# Antibody design against prefoldin subunit 4

The target is prefoldin subunit 4: MQNARLLKKEDEVDVDVNWEDQQRINKFGRLNQRVHELEADIGRWQEELDNLEDASTEVLMADDDDALRFQIGEVFVMLPADEVEARIEALQEETEAKVTAAEAEIETLREALAELKVVLYGKFKNSINLEES

The starting antibody Fv, numbered sequentially along each chain, is: VH: EVQLVESGAEVKKPGASVKVSCKASGYFSYTIRLTWVRQAPGQGLEWMGWIYPLTGKTNYAQRLQGRVTMTTDTSTSTAYMELRSLRSDDTAVYYCARDQRGGGPIRPRYLDPWGQGTLVTVSS VL: DIQMTQSPSSLSASVGDRVTITCRASQSIAILLNWYQQKPGKAPKLLISAASTLHSGVPSRFSGSGSGTDFTLTISSLQPDDFATYYCQQVLQTPRTFGQGTKLEIK

Predicted structure:
């Protein structure tokens, strides 16, 4: 969860940790966890996009006259091919927007994490480990 | 605008391995997929496979299964293609290319941009 | 695997000519076909995606048509910059195979 830690051995600098330092350490942990959560979400959305690409291909190869089975929630309904295509496109656009938004949030979070690293390493030097993985 | 810069030419002996790098001008994004394509001298283009750089998911051409490995180093924005057990017919220019979806209702994949290519020569 | 066959393998033409290159798929690929241009010593460049969609920055003298198994790339009035090798590629399924290429030379 929190990846920021104070080291305790021979490379340590003897400095006091004040309230503001503790808040920065806690913030680093929270932001880093949020990055990991967003990365997991993107992975699931990528898988969904790959599945939608396969579905789009199936619609393209289907007979023009055939109604196609399409899942809405837990049920399947029979829809014309052009309506299935439109619904697949809408789902692709929605999911791509989620990936793009999450990616933008990650970029903002990584900038904030980098700023925290500068401040914390500047004060604590080798007494702290700021692991982002 | 993304640019892809590949590593320099290599000369290898049969049975060796080669690892070609492809450095992107910016960070990889989760929407980016990279495709590797090779071209033997005087011949056409052969699709080798793709990788999603940030998740590591791959898909390889069946002809190359067991000999090819595609990887990434996200800290350097660099993708790698390793081909093992080289044969003389592996002599080719090896390209990386960004594999992206088009707009519109169908959204098929296409390759743009391409790296400049890496010549790998396999000779005894 | 889907085989892609281009015709002709090579072609000589003059500046100003109308040029037609064909690509045939071994099975229907709907409109899932791209066209690339490659000059000697350079990487390929995308010209057309989805059989007929002109890629950004590509001159309007290039056009594509076709669906199913038969596809055509047309250059309406050949320019000196157009002498190159042209490849089609199917993108229905893996492996995403290319045609063998059509070399367009100056006459």
């Amino acid at each position: 969860m929190q990846n920021a830690r104070l080291l305790k051995k021979e490379d340590e600098v003897d400095v006091d940790v004040n309230w503001e330092d503790q808040q920065r350490i806690n913030k680093f942990g929270r932001l880093n966890q949020r990055v990991h959560e967003l990365e997991a979400d993107i992975g699931r959305w990528q898988e969904e996009l790959d599945n939608l690409e396969d579905a789009s291909t199936e619609v393209l190869m289907a007979d023009d006259d055939d109604a196609l089975r399409f899942q809405i929630g837990e049920v399947f309904v029979m829809l014309p091919a052009d309506e299935v295509e439109a619904r697949i496109e809408a789902l692709q656009e929605e999911t791509e927007a989620k990936v793009t938004a999450a990616e933008a949030e990650i970029e903002t979070l990584r900038e904030a994490l980098a700023e925290l690293k500068v401040v914390l390493y500047g004060k604590f030097k080798n007494s702290i480990n700021l692991e982002e993985s | 605008e993304v640019q892809l810069v590949e590593s320099g030419a290599e000369v290898k002996k049969p049975g060796a391995s080669v690892k070609v790098s492809c450095k992107a001008s910016g960070y990889f994004s989760y929407t980016i997929r990279l495709t590797w394509v090779r071209q033997a001298p005087g011949q056409g283009l052969e699709w080798m496979g793709w990788i999603y750089p940030l998740t590591g998911k791959t898909n390889y051409a069946q002809r190359l299964q067991g000999r090819v490995t595609m990887t990434t180093d996200t800290s350097t924005s660099t993708a790698y293609m390793e081909l093992r057990s080289l044969r003389s017919d592996d002599t080719a220019v090896y390209y990386c290319a960004r594999d992206q979806r088009g707009g519109g209702p169908i959204r098929p994949r296409y390759l743009d941009p391409w790296g400049q290519g890496t010549l790998v020569t396999v000779s005894s | 695997d889907i085989q892609m066959t281009q015709s002709p393998s090579s072609l000589s033409a003059s500046v100003g000519d109308r040029v037609t290159i064909t690509c045939r798929a071994s099975q229907s690929i709907a409109i899932l076909l791209n066209w690339y241009q490659q000059k000697p010593g350079k990487a390929p460049k995308l010209l057309i995606s989805a059989a007929s969609t002109l890629h950004s920055g590509v001159p309007s003298r290039f056009s594509g048509s076709g669906s199913g198994t038969d596809f055509t790339l047309t250059i309406s009035s050949l320019q000196p910059d157009d002498f190159a090798t042209y490849y089609c590629q199917q993108v229905l399924q893996t492996p995403r195979t290319f045609g063998q290429g059509t070399k367009l030379e100056i006459k």

All structures and binding changes here come from computer predictions, not laboratory measurements.

## Light L92M

What happens when methionine replaces L92 in CDR-L3?

Predicted binding stays about the same, and the parent sequence, the best design up to this point, is kept. Leucine lies against target T57 and M61, while methionine holds only M61. Elsewhere, heavy R33 gains a salt bridge to target D50, heavy T55 meets target Q46 and light S28 settles against M61, with no net benefit.

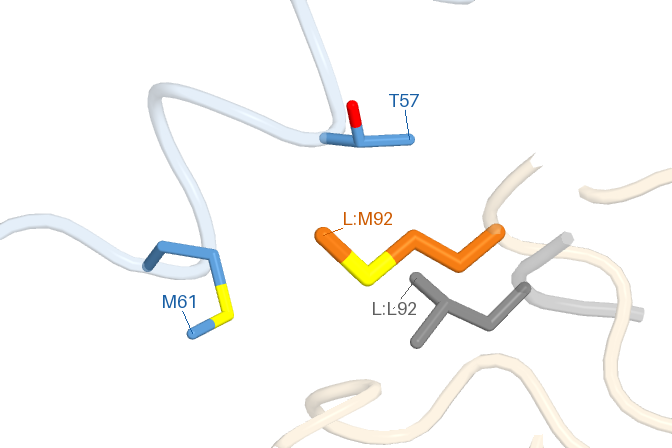
Light L92M beside target T57 and M61, with the old side chain in gray, the new one in orange and target residues in blue. Here and below, any dashes link polar atoms that lie close in one sampled model; the description keeps to bonds found in a majority of the models.

## Heavy P105G

How does the design respond to glycine in place of P105 in CDR-H3?

The modelled interaction is essentially unchanged, so proline stays. It only grazes target E85 and E89, and glycine grazes E89 and Q92. Glycine allows far more backbone freedom, so the proline's rigidity appears to matter little here.

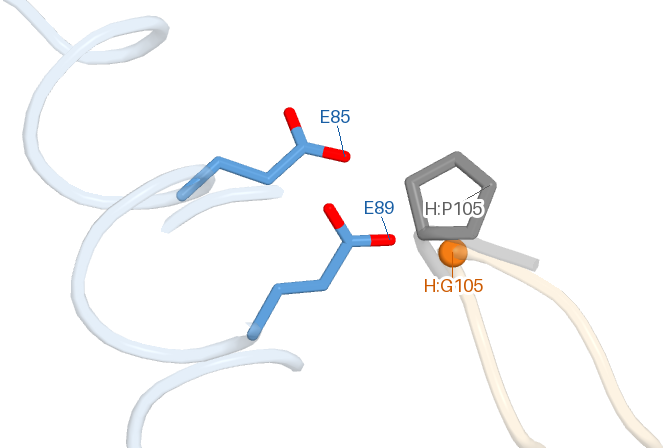
Heavy P105G with target E85 and E89.

## Light S28G

What comes of removing the side chain of S28 in CDR-L1?

The variant is predicted to bind about as well as the parent sequence and is set aside. Serine and glycine both just brush target M61, so there is probably little to lose. Target D50 exchanges its salt bridge with heavy K57 for one with heavy R33, and K57 rests against target G43.

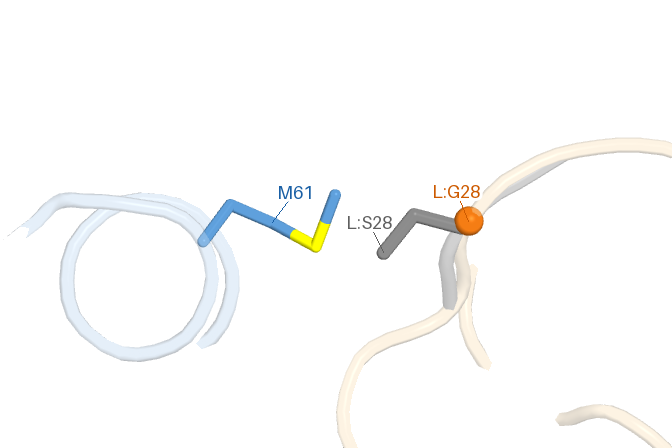
Light S28G near target M61, with the old binder laid onto the new pose.

## Heavy S29R, heavy R107K and light L32P

What do S29R in CDR-H1, R107K in CDR-H3 and L32P in CDR-L1 do together?

They leave predicted binding level, and none is kept. Heavy R29 forms a salt bridge with target E103, which serine only skimmed. Heavy K107 pairs with target E93 as well as arginine's partner, E96. Light P32 touches target L60, as leucine did.

Heavy R33 also picks up target D50, and heavy I106 reaches target S56 and E85. However, heavy K57 and R101 lose their bridges to target E47 and E53, respectively. Gains and losses may cancel, but the effects of the individual changes cannot be separated.

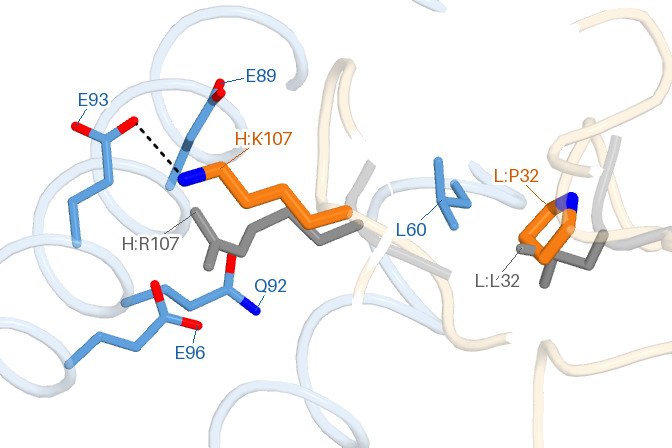
Heavy R107K and light L32P with target L60, E89, Q92, E93 and E96.

## Light S28H

What is the effect of histidine at light position 28?

Predicted binding holds steady, and serine remains. The larger ring makes real contact with target M61, where serine hardly reaches. Covering more of this methionine seems to add little.

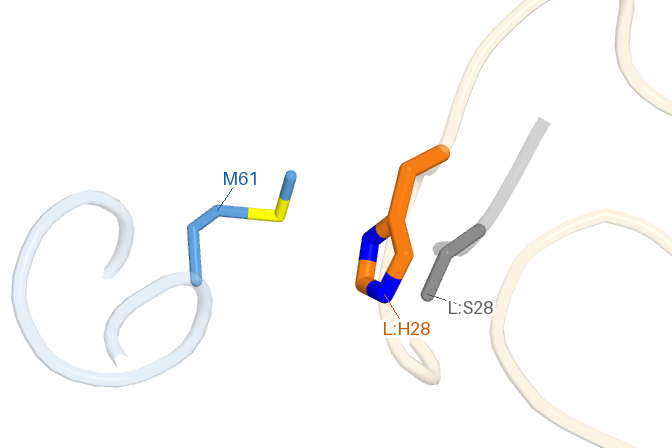
Light S28H next to target M61.

## Heavy Y30H

What happens when Y30 in CDR-H1 becomes histidine?

Predicted binding is stronger, and this variant becomes the parent sequence. Tyrosine lies against target I42 and E103, with backbone hydrogen bonds to target Q46 and E103. Histidine retains the I42 contact and the bond to E103 but gives up the rest.

A smaller side chain may fit more easily against this helical surface, though the contacts alone do not explain the gain.

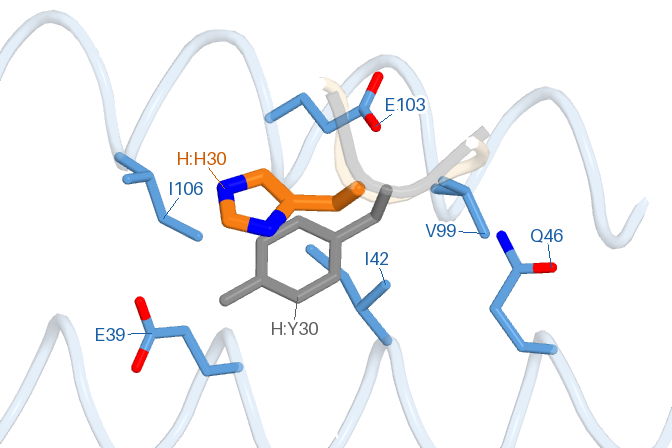
Heavy Y30H among target E39, I42, Q46, V99, E103 and I106.

## Heavy Y52R

How does arginine fare in place of Y52 in CDR-H2?

The modelled interaction gets weaker, so tyrosine is retained. Tyrosine both leans on target D50 and hydrogen-bonds to it. Arginine instead forms salt bridges with target E47 and D50, while heavy R33 gains a bridge to D50 and heavy R109 presses against target E53.

Although the target is acidic here, the added charge does not pay. A flexible arginine may be a poor substitute for the ring's close fit, and it may crowd the nearby positive charge of heavy K57.

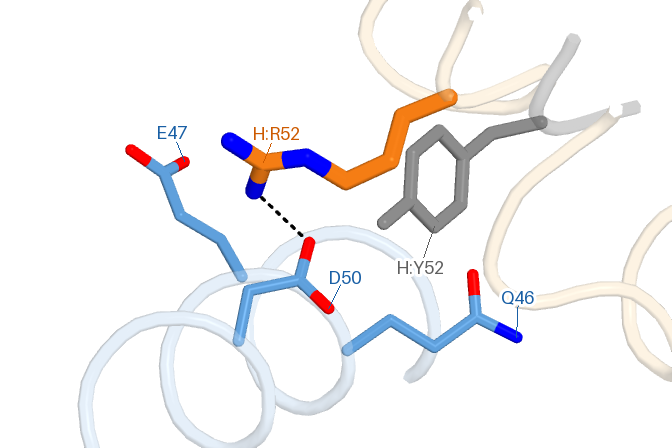
Heavy Y52R with target Q46, E47 and D50.

## Heavy R101S

What follows from shortening R101 in CDR-H3 to serine?

This variant is predicted to bind better and takes over as the parent sequence. Arginine lies along target L49 and forms salt bridges with target D50 and E53. Serine hydrogen-bonds to E53 and to the backbone of L49.

The antibody also moves on the target. Heavy I32 meets L49, heavy R33 pairs with E53, and the backbone of heavy G102 bonds to E53. Meanwhile, heavy H30, T31 and I106 let go of target I42, V99 and L60, respectively. The gain may come from this new arrangement as a whole, so it need not mean that arginine is unsuitable.

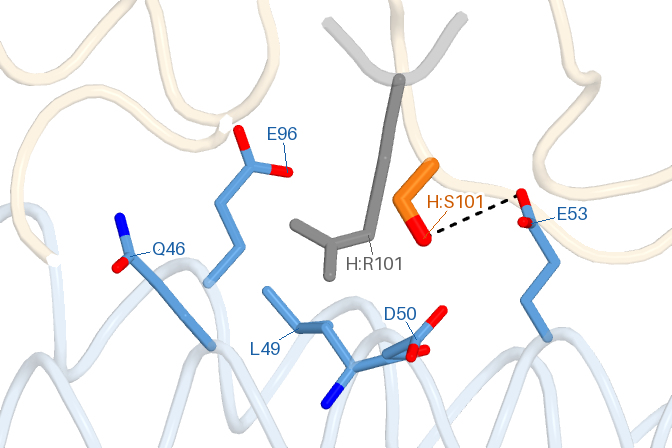
Heavy R101S with target Q46, L49, D50, E53 and E96.

## Heavy I32S, L54N and R98Y

What is the joint effect of I32S in CDR-H1, L54N in CDR-H2 and R98Y in CDR-H3?

Predicted binding is weaker, and all three are dropped. Heavy I32 sits against target Q46, L49 and E96, whereas serine finds no lasting partner. Heavy L54 covers target I42, but asparagine only brushes target E103. Tyrosine at heavy 98 loses arginine's salt bridge to E96 and puts nothing in its place.

Hydrogen bonds also disappear between heavy S29 and E103, and between the backbone of heavy G102 and G103 and target Q92. Losing both hydrophobic contact and a charge pair plausibly explains the result, though no single change can be blamed.

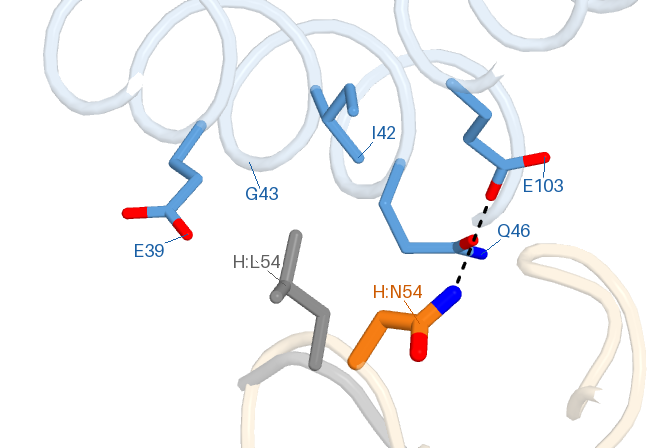
Heavy L54N with target E39, I42, G43, Q46 and E103.

## Light S28T

What does threonine do at light position 28?

It makes no appreciable difference to the modelled interaction and is not adopted. With its extra methyl group, it rests against target M61 more fully than serine does. As with histidine, that closer contact seems to count for little.

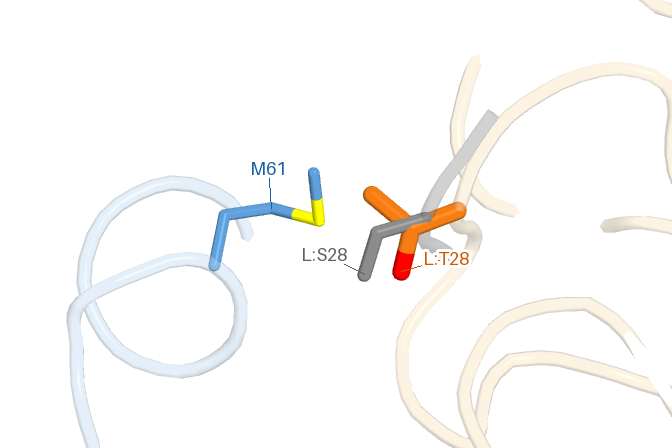
Light S28T beside target M61.

## Heavy R109K

What happens when lysine replaces R109 in CDR-H3?

Predicted binding is much weaker, so arginine stays. Lysine preserves the close contact and salt bridge with target E53, along with the hydrogen bond to target T57, but loses arginine's hydrogen bond to the E53 backbone. Heavy G102 also loses its backbone bonds to E53 and target Q92, and heavy I32 leaves target L49.

Positive charge alone appears insufficient. Arginine's broad guanidinium group can donate hydrogen bonds in several directions, which may hold the whole loop in place.

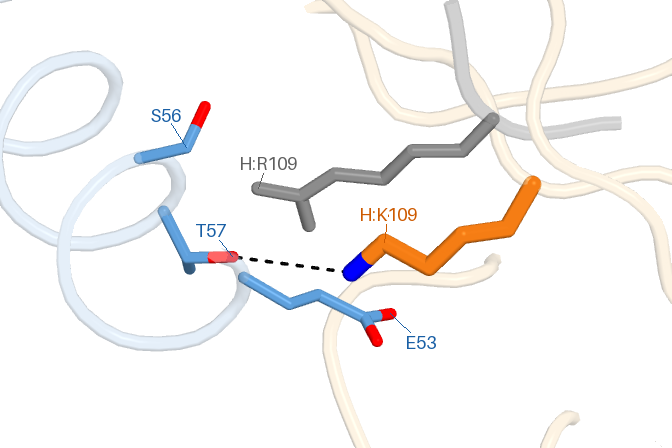
Heavy R109K with target E53, S56 and T57.

## Heavy I106K, light S28Q and light L92S

How do I106K in CDR-H3, S28Q in CDR-L1 and L92S in CDR-L3 work out in combination?

Predicted binding is neither stronger nor weaker, and the parent sequence stands. Heavy I106 touches target A86 and E89, with a backbone hydrogen bond to E89. Lysine keeps only the touch on E89 and forms no salt bridge. Light Q28 skims target M61 as serine did, and light S92 loosens leucine's hold on target T57 and M61.

Heavy G103, G104 and R107 lose backbone bonds to target Q92 or E89, while heavy Y27 bonds to target E103 and light L32 meets T57. Either these gains compensate or the lost contacts contribute little.

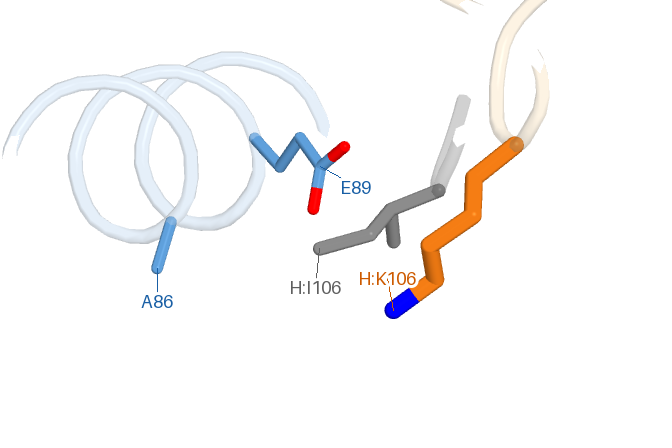
Heavy I106K with target A86 and E89.

## Heavy G102L

What results from putting leucine at G102 in CDR-H3?

The design is predicted to bind worse, and glycine is kept. Its backbone hydrogen-bonds to target E53 and Q92, whereas leucine makes only glancing contact with these residues and with target L49 and E96. Neighbouring heavy G103 and G104 lose their backbone bonds to Q92 and target E85, and heavy I32 parts from L49.

The loop probably needs glycine's small size or flexibility to bring its backbone close to the helices in this pose.

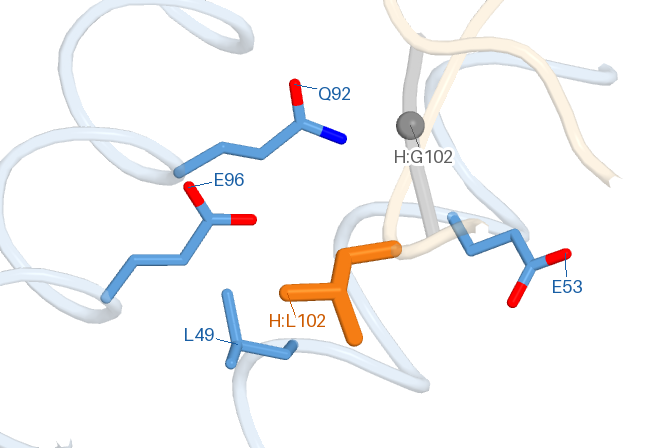
Heavy G102L among target L49, E53, Q92 and E96.

## Light L92I

How does isoleucine compare with leucine at light position 92?

The modelled interaction is about equally strong, and leucine remains. Both isomers lie against target T57 and M61, and a new backbone bond from heavy G103 to target S56 brings no evident benefit. Together with the methionine and serine variants, this suggests a tolerant position.

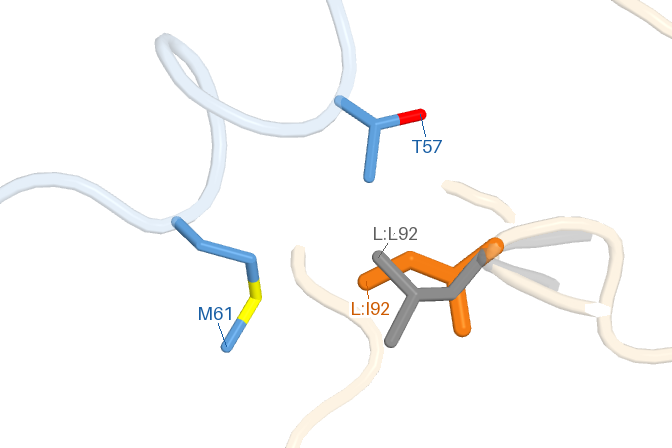
Light L92I with target T57 and M61.

## Heavy H30I, P53M and S101R

What do H30I in CDR-H1, P53M in CDR-H2 and S101R in CDR-H3 bring as a group?

The modelled interaction gets stronger, and all three are carried forward. Heavy H30 has no stable contact in the parent sequence, but isoleucine lies against target I106 and makes a backbone hydrogen bond to target E103. Neither proline nor methionine at heavy 53 engages the target consistently. Restored heavy R101 exchanges serine's hydrogen bonds for contact with target L49 and salt bridges to target D50 and E53.

The antibody repositions again. Heavy T31 meets target I42 and V99 and makes a backbone bond to target Q46, while heavy I32 leaves L49 and heavy R33 and G102 release E53. No single change can take the credit. Since both removing and restoring R101 accompany gains, the best residue there probably depends on its surroundings.

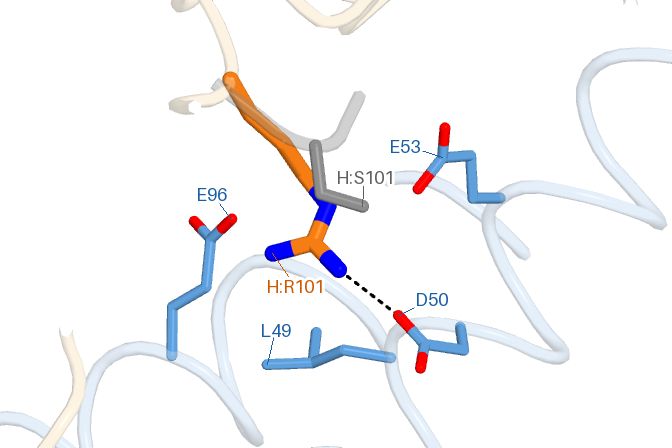
Heavy S101R with target L49, D50, E53 and E96.

## The resulting design

The best design overall is: VH: EVQLVESGAEVKKPGASVKVSCKASGYFSITIRLTWVRQAPGQGLEWMGWIYMLTGKTNYAQRLQGRVTMTTDTSTSTAYMELRSLRSDDTAVYYCARDQRGGGPIRPRYLDPWGQGTLVTVSS VL: DIQMTQSPSSLSASVGDRVTITCRASQSIAILLNWYQQKPGKAPKLLISAASTLHSGVPSRFSGSGSGTDFTLTISSLQPDDFATYYCQQVLQTPRTFGQGTKLEIK

It differs from the start only by heavy Y30I and P53M, yet it is predicted to bind far better, with a confidently modelled interface.

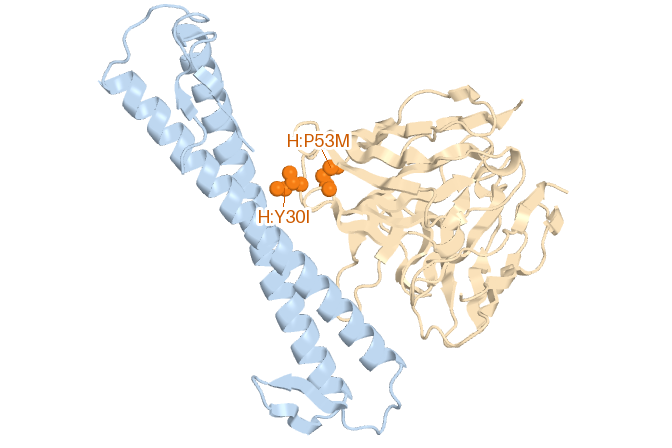
The whole final complex, with the target in pale blue, the binder in pale orange and side chains that differ from the start as orange spheres.

## What this target wants from a binder

The predictions favor well-placed positive charges along the target's acidic helices. Heavy R33, K57, R101 and R109 pair with the stretch formed by target E47, D50 and E53, while heavy R107 pairs with target E93 and E96. Arginine is strongly preferred to lysine at heavy 109, and tyrosine to arginine at heavy 52, where it both touches and hydrogen-bonds to D50. Heavy 101 can work as arginine or serine, in different poses.

Uncharged side chains cover the hydrophobic patches on either side. Heavy I30, T31 and L54 meet the patch of target I42, V99 and I106, and designs with something smaller than tyrosine at heavy 30 are predicted to bind better. Heavy I106 and light L32 cover target L60. Light 28 and 92, near target M61, tolerate varied residues without predicted gain.

The predictions argue against adding positive charge simply because an acid is near, and against stripping the hydrophobic and charged side chains from heavy 32, 54 and 98 together. They also favor keeping glycine over a bulky residue at heavy 102, at least in the pose where its backbone bonds to the target.